The binder covered an open stretch of β-sheet and its neighboring loops on a cupin 2 conserved barrel domain-containing protein from leotiomyceta. No binding was measured; every structure and effect described here came from a prediction.

The target's sequence was: MSQDEAERKVREWGFNSVFTWTDRPNAHYPPHTHAGLTTHLILQGSLTLTYPDDEEPTKLVCGPGFRLDVDAHRRHEVWIGESGCTYVIGE

The starting binder, a helical minibinder of 80 residues, was: SVEAVREAAEALRARLRAVREGIGVKPPLMLEILHILNKYPQAARAFLELVESGEYPTEEQRTFVNILIRNIRFIIEENQ

Backbone model:
């Protein structure tokens, strides 16, 4: 799936702000929140997400083709895989 | 309200300072900016002018700014 096709798909899902981002291998996003519902469509590589405020937090590994939605204000932490990660993000 | 739009403009300027300094030029900052602009689209044209008037010496900053500009323009068009 091309970047343009993926961005159109995320806009069709109803997200108004849509862009593609590439992170370097092993990048780390400390626990944080967003004011709105966010979606992530993985195009290449992988990322791992956890919700540290869950009673029994688990790690969710997201690879190509996976749609990851994170609720508004839900605190989450992300690790980028060893091959990096390219994803379309929408809010 | 006029006060809310003024506060939004101040929040946008603070975030633009981070962009110009190359601090946190990654998706969380992008989402903060775009969230404010989607809530207060009347601030978008003035903010676009501020973004376009700046200098962005690193490739990381330029990549971030190019993506940001495209999204600001979309917000402006959607709210005409």
């Amino acid at each position: 799936m091309s970047q343009d096709e993926a961005e159109r798909k995320v806009r069709e899902w109803g997200f108004n702000s849509v862009f593609t981002w590439t992170d370097r291998p092993n990048a780390h996003y400390p626990p944080h929140t967003h004011a709105g519902l966010t979606t992530h469509l993985i195009l290449q590589g992988s990322l791992t997400l956890t919700y540290p405020d869950d009673e029994e937090p688990t790690k969710l590994v997201c690879g190509p083709g996976f749609r990851l939605d994170v609720d508004a204000h839900r605190r989450h932490e992300v690790w980028i895989g060893e091959s990096g990660c390219t994803y379309v993000i929408g809010e | 309200s006029v006060e809310a739009v003024r506060e939004a403009a101040e929040a946008l300027r603070a975030r633009l300072r981070a962009v110009r300094e190359g601090i946190g030029v990654k998706p969380p900052l992008m989402l903060e900016i775009l969230h404010i602009l989607n809530k207060y689209p009347q601030a978008a044209r003035a903010f676009l002018e501020l973004v376009e008037s700046g200098e962005y010496p690193t490739e990381e900053q330029r990549t971030f700014v190019n993506i940001l500009i495209r999204n600001i323009r979309f917000i402006i068009e959607e709210n005409q």

The binder's second helix lay across the target's Phe19, Trp21 and Tyr29 and reached His34 and Ile89. Its fourth helix ran alongside, from the target's Trp21 toward Arg11. Each design added mutations to the baseline, the best binder up to that point.

Taken together, E60D+T63I+F74R appeared to favor binding strongly in the prediction, and became the baseline. All three sat in the fourth helix. Asp60 formed a salt bridge with the target's Arg24, where the glutamate had found no steady partner, while Ile63 made no lasting contact. Arg74 replaced a phenylalanine against the target's Arg11, an unlikely pairing of like charges. The contacts did not settle which mutation mattered.

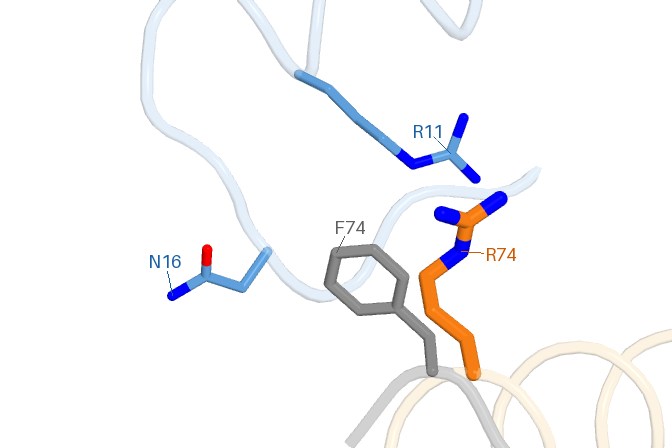
F74R beside the target's Arg11 and Asn16, with the old side chain gray, the new one orange and target residues blue. Throughout, dashed lines are the polar contacts of just the one model drawn; the text goes by what most predictions agree on, which may be fewer bonds.

With H35I+N38D, predicted affinity went down. In the second helix, position 35 traded the target's Ala35 for Glu91, putting a hydrocarbon beside an acid. Asp38 kept the asparagine's hydrogen bond to the target's Ser17, but the binder's Leu34 lost touch with that serine. Either the poorer chemical match or the added charge could have been responsible.

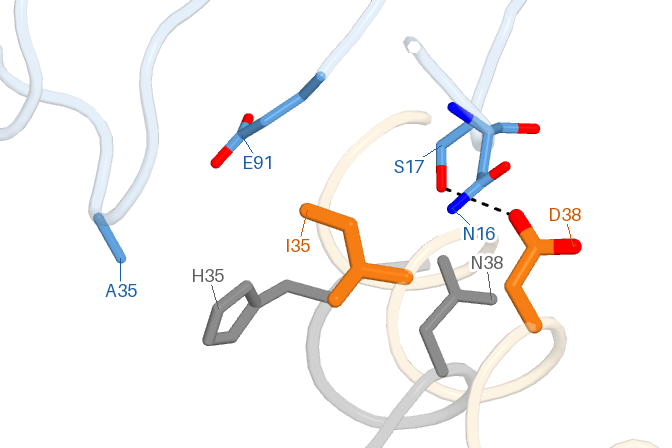
H35I and N38D with the target's Asn16, Ser17, Ala35 and Glu91.

For A14E+P28E+R74D, the computed verdict was strongly unfavorable. Glu14, in the first helix, stayed clear of the target. Glu28 gained a hydrogen bond to the target's His32 but gave up the proline's contact with Tyr29. Asp74 might have been expected to attract the target's Arg11, yet made no steady contact.

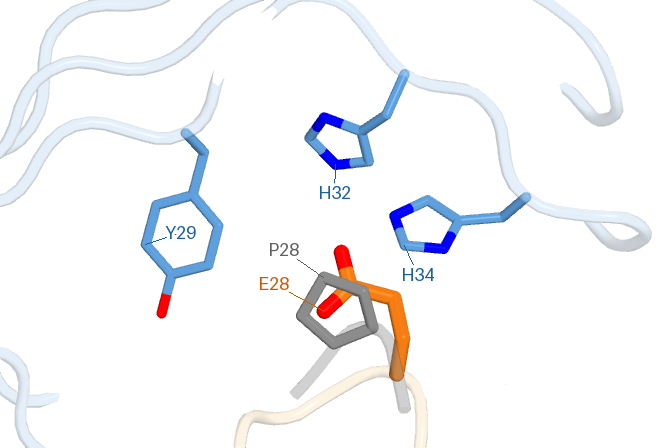
P28E with the target's Tyr29, His32 and His34.

The P27Y+L31F+D60R design was predicted to bind far more weakly than the baseline, and could not be placed reliably on the target. Pro27 and Leu31 had both rested on the target's Phe19, so larger rings may have crowded that surface. Arg60 also put a positive charge where aspartate had paired with the target's Arg24.

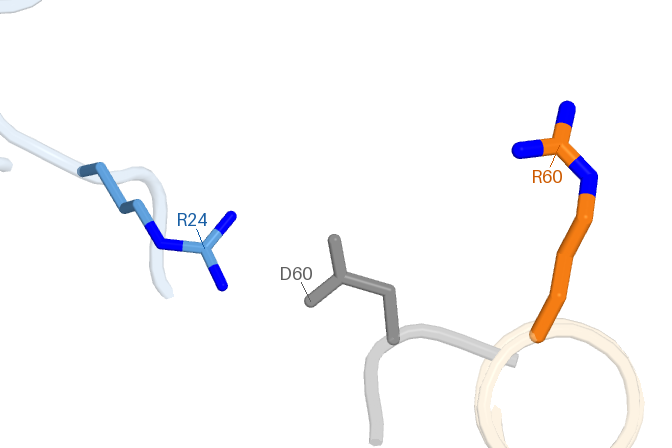
D60R near the target's Arg24, with the variant laid onto the earlier design's pose.

P27I+P28A+L34A came out as sharply affinity-reducing in the model, again without a dependable binding position. It removed both prolines at the start of the second helix, which had fitted against the target's aromatic rings, and shortened the leucine over Ser17 and Phe19. Lost rigidity and lost packing were both plausible causes.

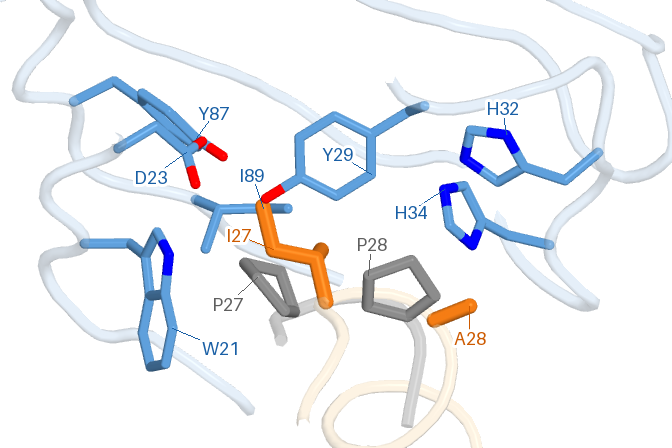
P27I and P28A laid onto the earlier pose, near the target's Trp21, Tyr29, His32 and His34.

Predicted binding by P28E+I67T+N71L trailed the baseline. Glu28 again exchanged the target's Tyr29 for a hydrogen bond to His32. Ile67 had covered the target's Phe19 and Trp21, whereas the smaller, polar threonine only grazed Phe19. Leu71 leaned on that ring more than asparagine had, apparently without making up the difference.

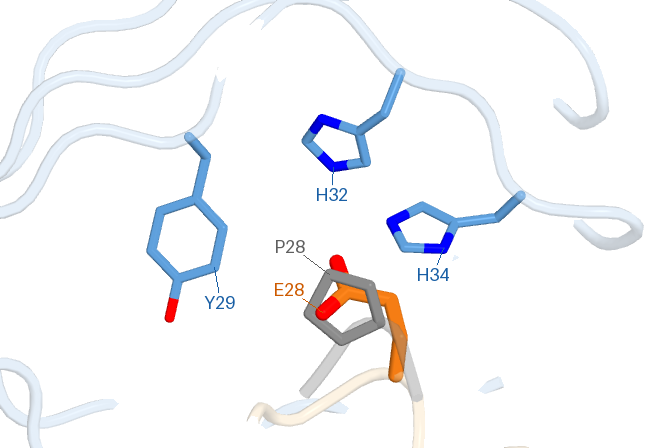
P28E beside the target's Tyr29, His32 and His34.

K26R+N38Q appeared to favor binding in the model, and was carried forward as the baseline. Arg26, in the loop before the second helix, kept the lysine's contact with the target's Tyr29 and added a hydrogen bond to the backbone of His28. The longer Gln38 preserved the bond to the target's Ser17. Neither was tested alone.

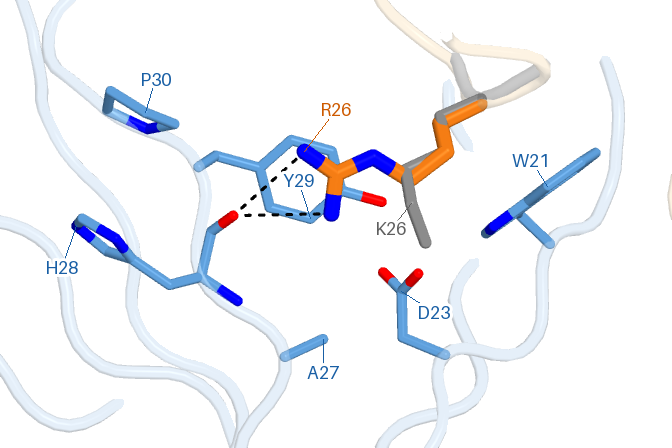
K26R with the target's Trp21, His28, Tyr29 and Pro30.

Predicted affinity fell steeply with P27W+L31H+Q38S, and no trustworthy arrangement of the complex emerged. Tryptophan was probably too bulky for the proline's place among the target's Phe19, Trp21 and Tyr29. Histidine brought polarity to the leucine's largely hydrophobic site, and serine may have been too short to reach the target's Ser17.

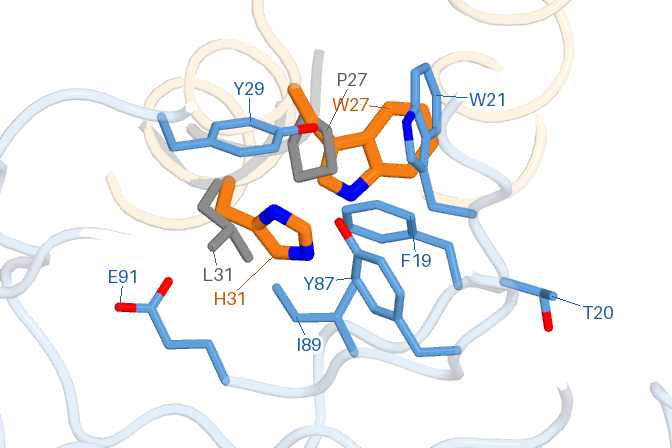
P27W and L31H laid onto the earlier pose, near the target's Phe19, Trp21, Tyr29 and Ile89.

The modelled effect of R26E+L34I+I63Y was strongly unfavorable. Glu26 still touched the target's Tyr29 but lost the backbone bond to His28, and Ile34 kept the leucine's partners. Tyr63 lay against the target's Trp21, which isoleucine had only brushed, and bonded to the Thr22 backbone. Meanwhile the binder's Pro28 and Leu31 lost contacts, suggesting that the second helix sat less snugly.

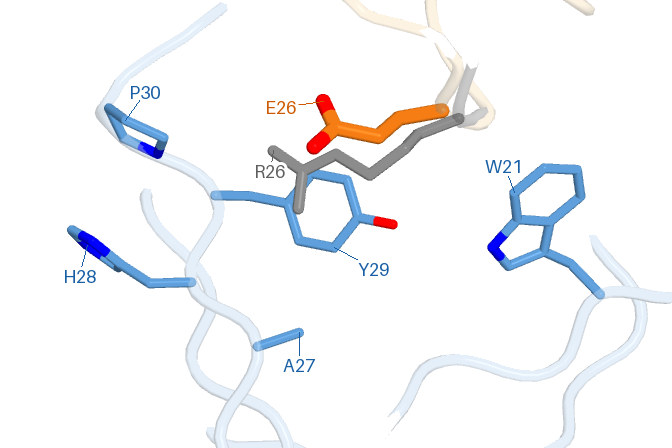
R26E with the target's Trp21, His28, Tyr29 and Pro30.

P27F+I63Y was also expected to bind much more weakly than the baseline. Phe27 kept the proline's partners and reached the target's His34, Tyr87 and Ile89, while Tyr63 repeated its new contacts. However, the binder's Pro28, Leu31 and Leu34 lost the target's His32, His34 and Ser17, respectively. The added bulk may have propped the helix away from the surface.

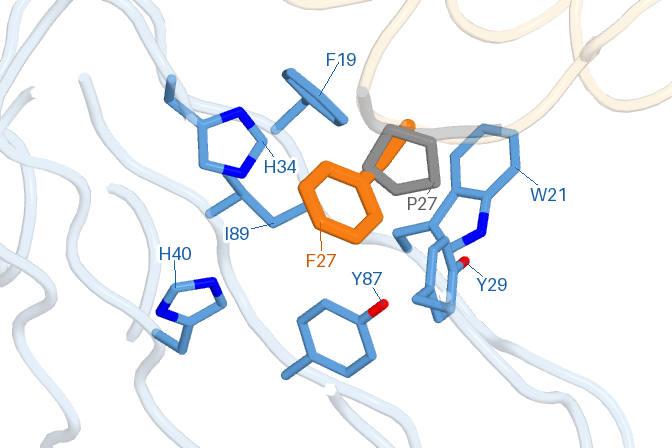
P27F among the target's Phe19, Trp21, Tyr29, His34, Tyr87 and Ile89.

P28E+R74D registered as a large loss of predicted affinity. This time Glu28 kept all the proline's partners and bonded to the target's His32, while Asp74 only skimmed Arg11, where arginine had made firmer contact. The pair thus fared badly even without A14E, for reasons the contacts did not make clear.

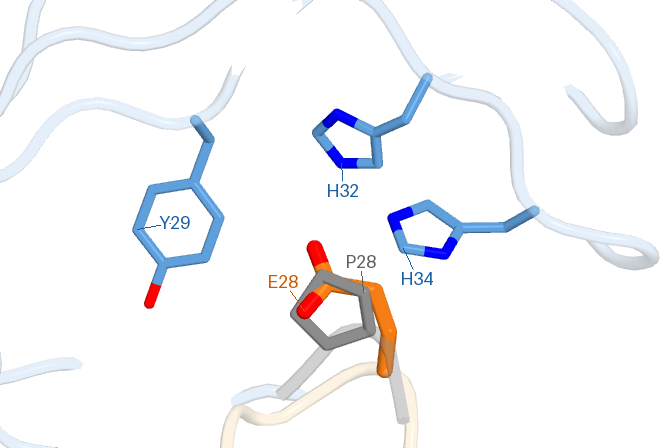
P28E against the target's Tyr29, His32 and His34.

Computed binding by R26T+L31F+L34K fell far short of the baseline. Thr26 lost the bond to the target's His28, and Lys34 traded contact with Ser17 for a bond to the Val18 backbone. Phe31 left the target's His34 for Ser17, Gly90 and Glu91. The binder's Pro28 lost its hold on the target's Tyr29, His32 and His34, as though the larger ring had shifted the helix.

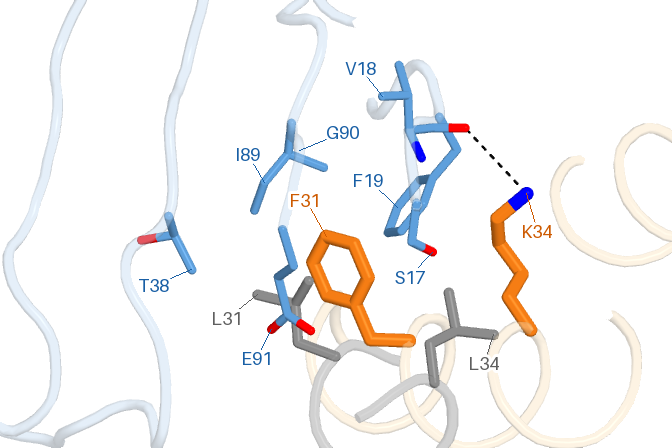
L31F and L34K with the target's Ser17, Val18, Phe19, Ile89 and Glu91.

In the prediction, L31F+I67E appeared to disfavor binding strongly. Phe31 moved in the same way, and both binder prolines lost the target's Tyr29. Glu67 bonded to the target's Thr20 backbone, but abandoned Trp21 and brought its negative charge close to Glu7. New polar contacts seemed a poor exchange for the lost aromatic packing.

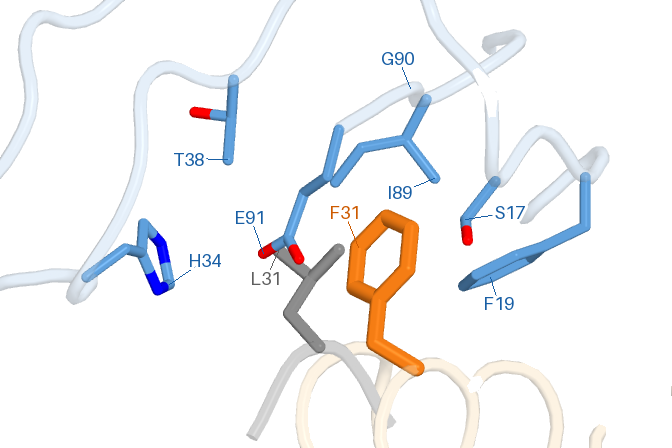
L31F with the target's Ser17, Phe19, His34, Ile89 and Glu91.

L31N+D60E sent predicted affinity sharply down. Asn31 hydrogen-bonded to the target's His34 but gave up the leucine's hydrophobic contacts with Phe19 and Ile89, and the binder's Pro28 slipped off that histidine. Glu60 lost the salt bridge to the target's Arg24.

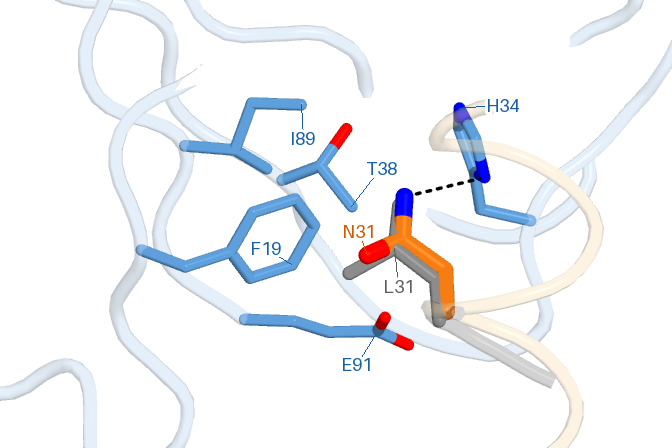
L31N with the target's Phe19, His34 and Ile89.

The computed effect of R26K+D60E+I63T was about neutral, and the baseline stayed. These reversions removed the bond to the target's His28, the salt bridge to Arg24 and the light touch on Trp21, so those contacts looked dispensable. That pointed to L31N as the likelier cause of the previous loss. It also suggested that Gln38 and Arg74, the only differences left from the start, together held most of the gain.

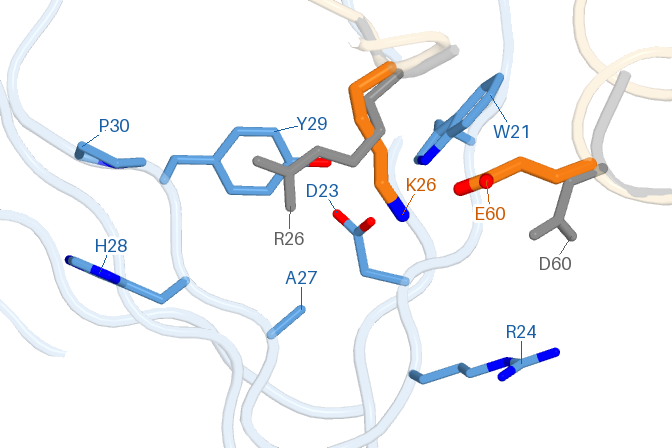
R26K and D60E with the target's Trp21, Arg24, His28 and Tyr29.

The I67M+R70Y design was predicted to bind far more weakly, and it docked differently. Met67 left the target's Phe19 and Trp21 for Cys62, Gly63 and Phe66. Tyr70 met the target's Val61, whereas the arginine had only just reached Glu7 and Phe19. With the whole binder moved, the new contacts said little about fit at the original site.

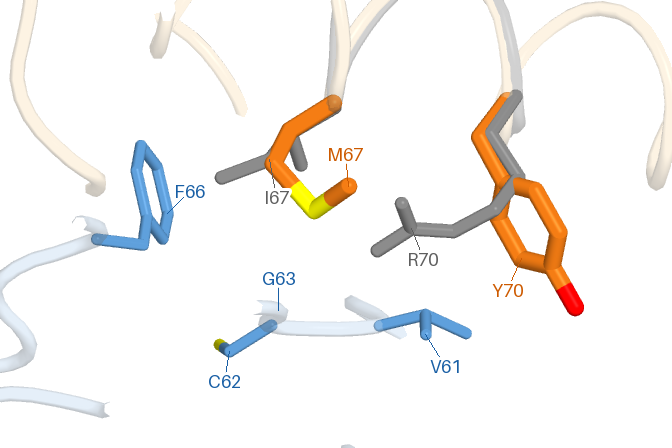
I67M and R70Y with the target's Val61, Cys62, Gly63 and Phe66, the old binder laid onto the new pose.

R26K+D60N+I67K was modelled as strongly affinity-reducing, with no reliable placement on the target. Lys26 and the loss of the Asp60 salt bridge had been tolerated before. Suspicion therefore fell on Lys67, which put a charge where isoleucine had covered the target's Phe19 and Trp21.

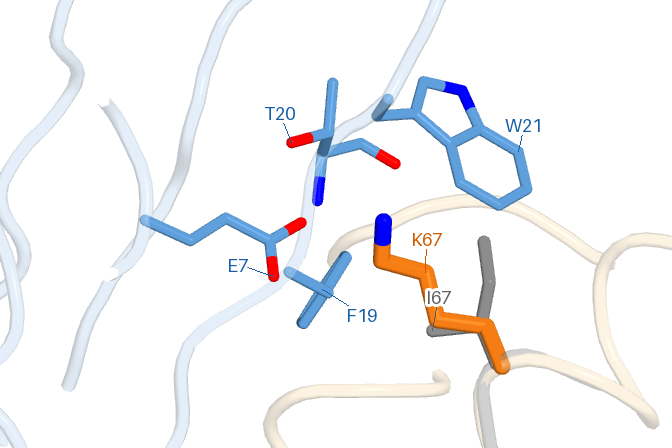
I67K laid onto the earlier pose, near the target's Glu7, Phe19, Thr20 and Trp21.

Predicted binding by L31Y+Q38T+R74W lagged far behind the baseline. Tyr31 kept the target's Phe19 and His34 but exchanged Ile89 for Thr38. The binder's own Thr38 still bonded to the target's Ser17, and Trp74 still lay against Arg11. An awkward ring at 31 would fit the earlier designs, though the other mutations could have contributed.

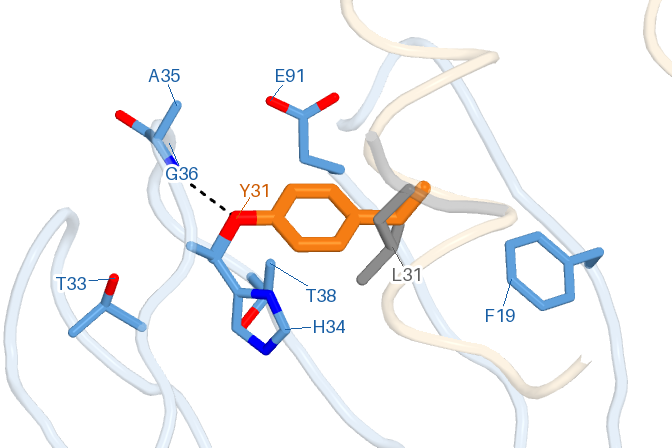
L31Y with the target's Phe19, His34, Thr38 and Glu91.

The best design overall was E60D+T63I+F74R with K26R+N38Q, predicted to bind far better than the start, with a confidently modelled interface: SVEAVREAAEALRARLRAVREGIGVRPPLMLEILHILQKYPQAARAFLELVESGEYPTEDQRIFVNILIRNIRRIIEENQ

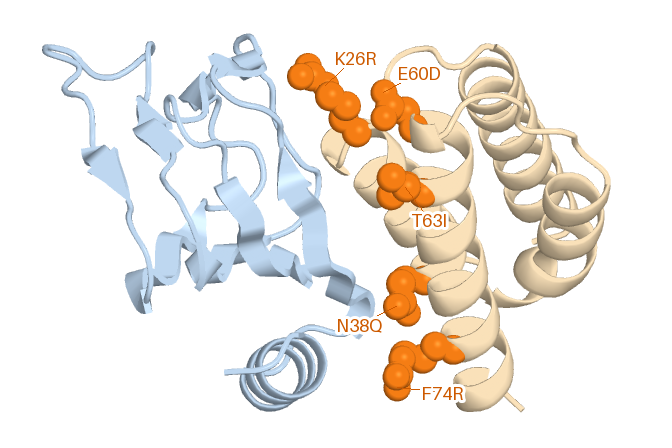
The final complex, target pale blue and binder pale orange, with side chains that differ from the start as orange spheres.

The predictions favored compact, nonpolar side chains over the target's aromatic patch: Pro27 against Phe19, Trp21 and Tyr29, Pro28 against Tyr29, His32 and His34, Leu31 between Phe19, His34 and Ile89, and Ile67 across Phe19 and Trp21. The binder's Met30, Leu34 and Phe64 completed that cover. At the edges, the favored design had glutamine at 38 bonding to the target's Ser17 and arginine at 74 against Arg11, despite the like charge. Arginine or lysine served at 26, and the salt bridge from 60 seemed optional.

Although mutations always came in groups, the predictions consistently went against designs with aromatic rings at 27, 31 or 63, polar or charged residues at 31 or 67, or acids at 28 or 74. Extra hydrogen bonds did not appear to repay disturbing the close fit over the target's aromatic rings.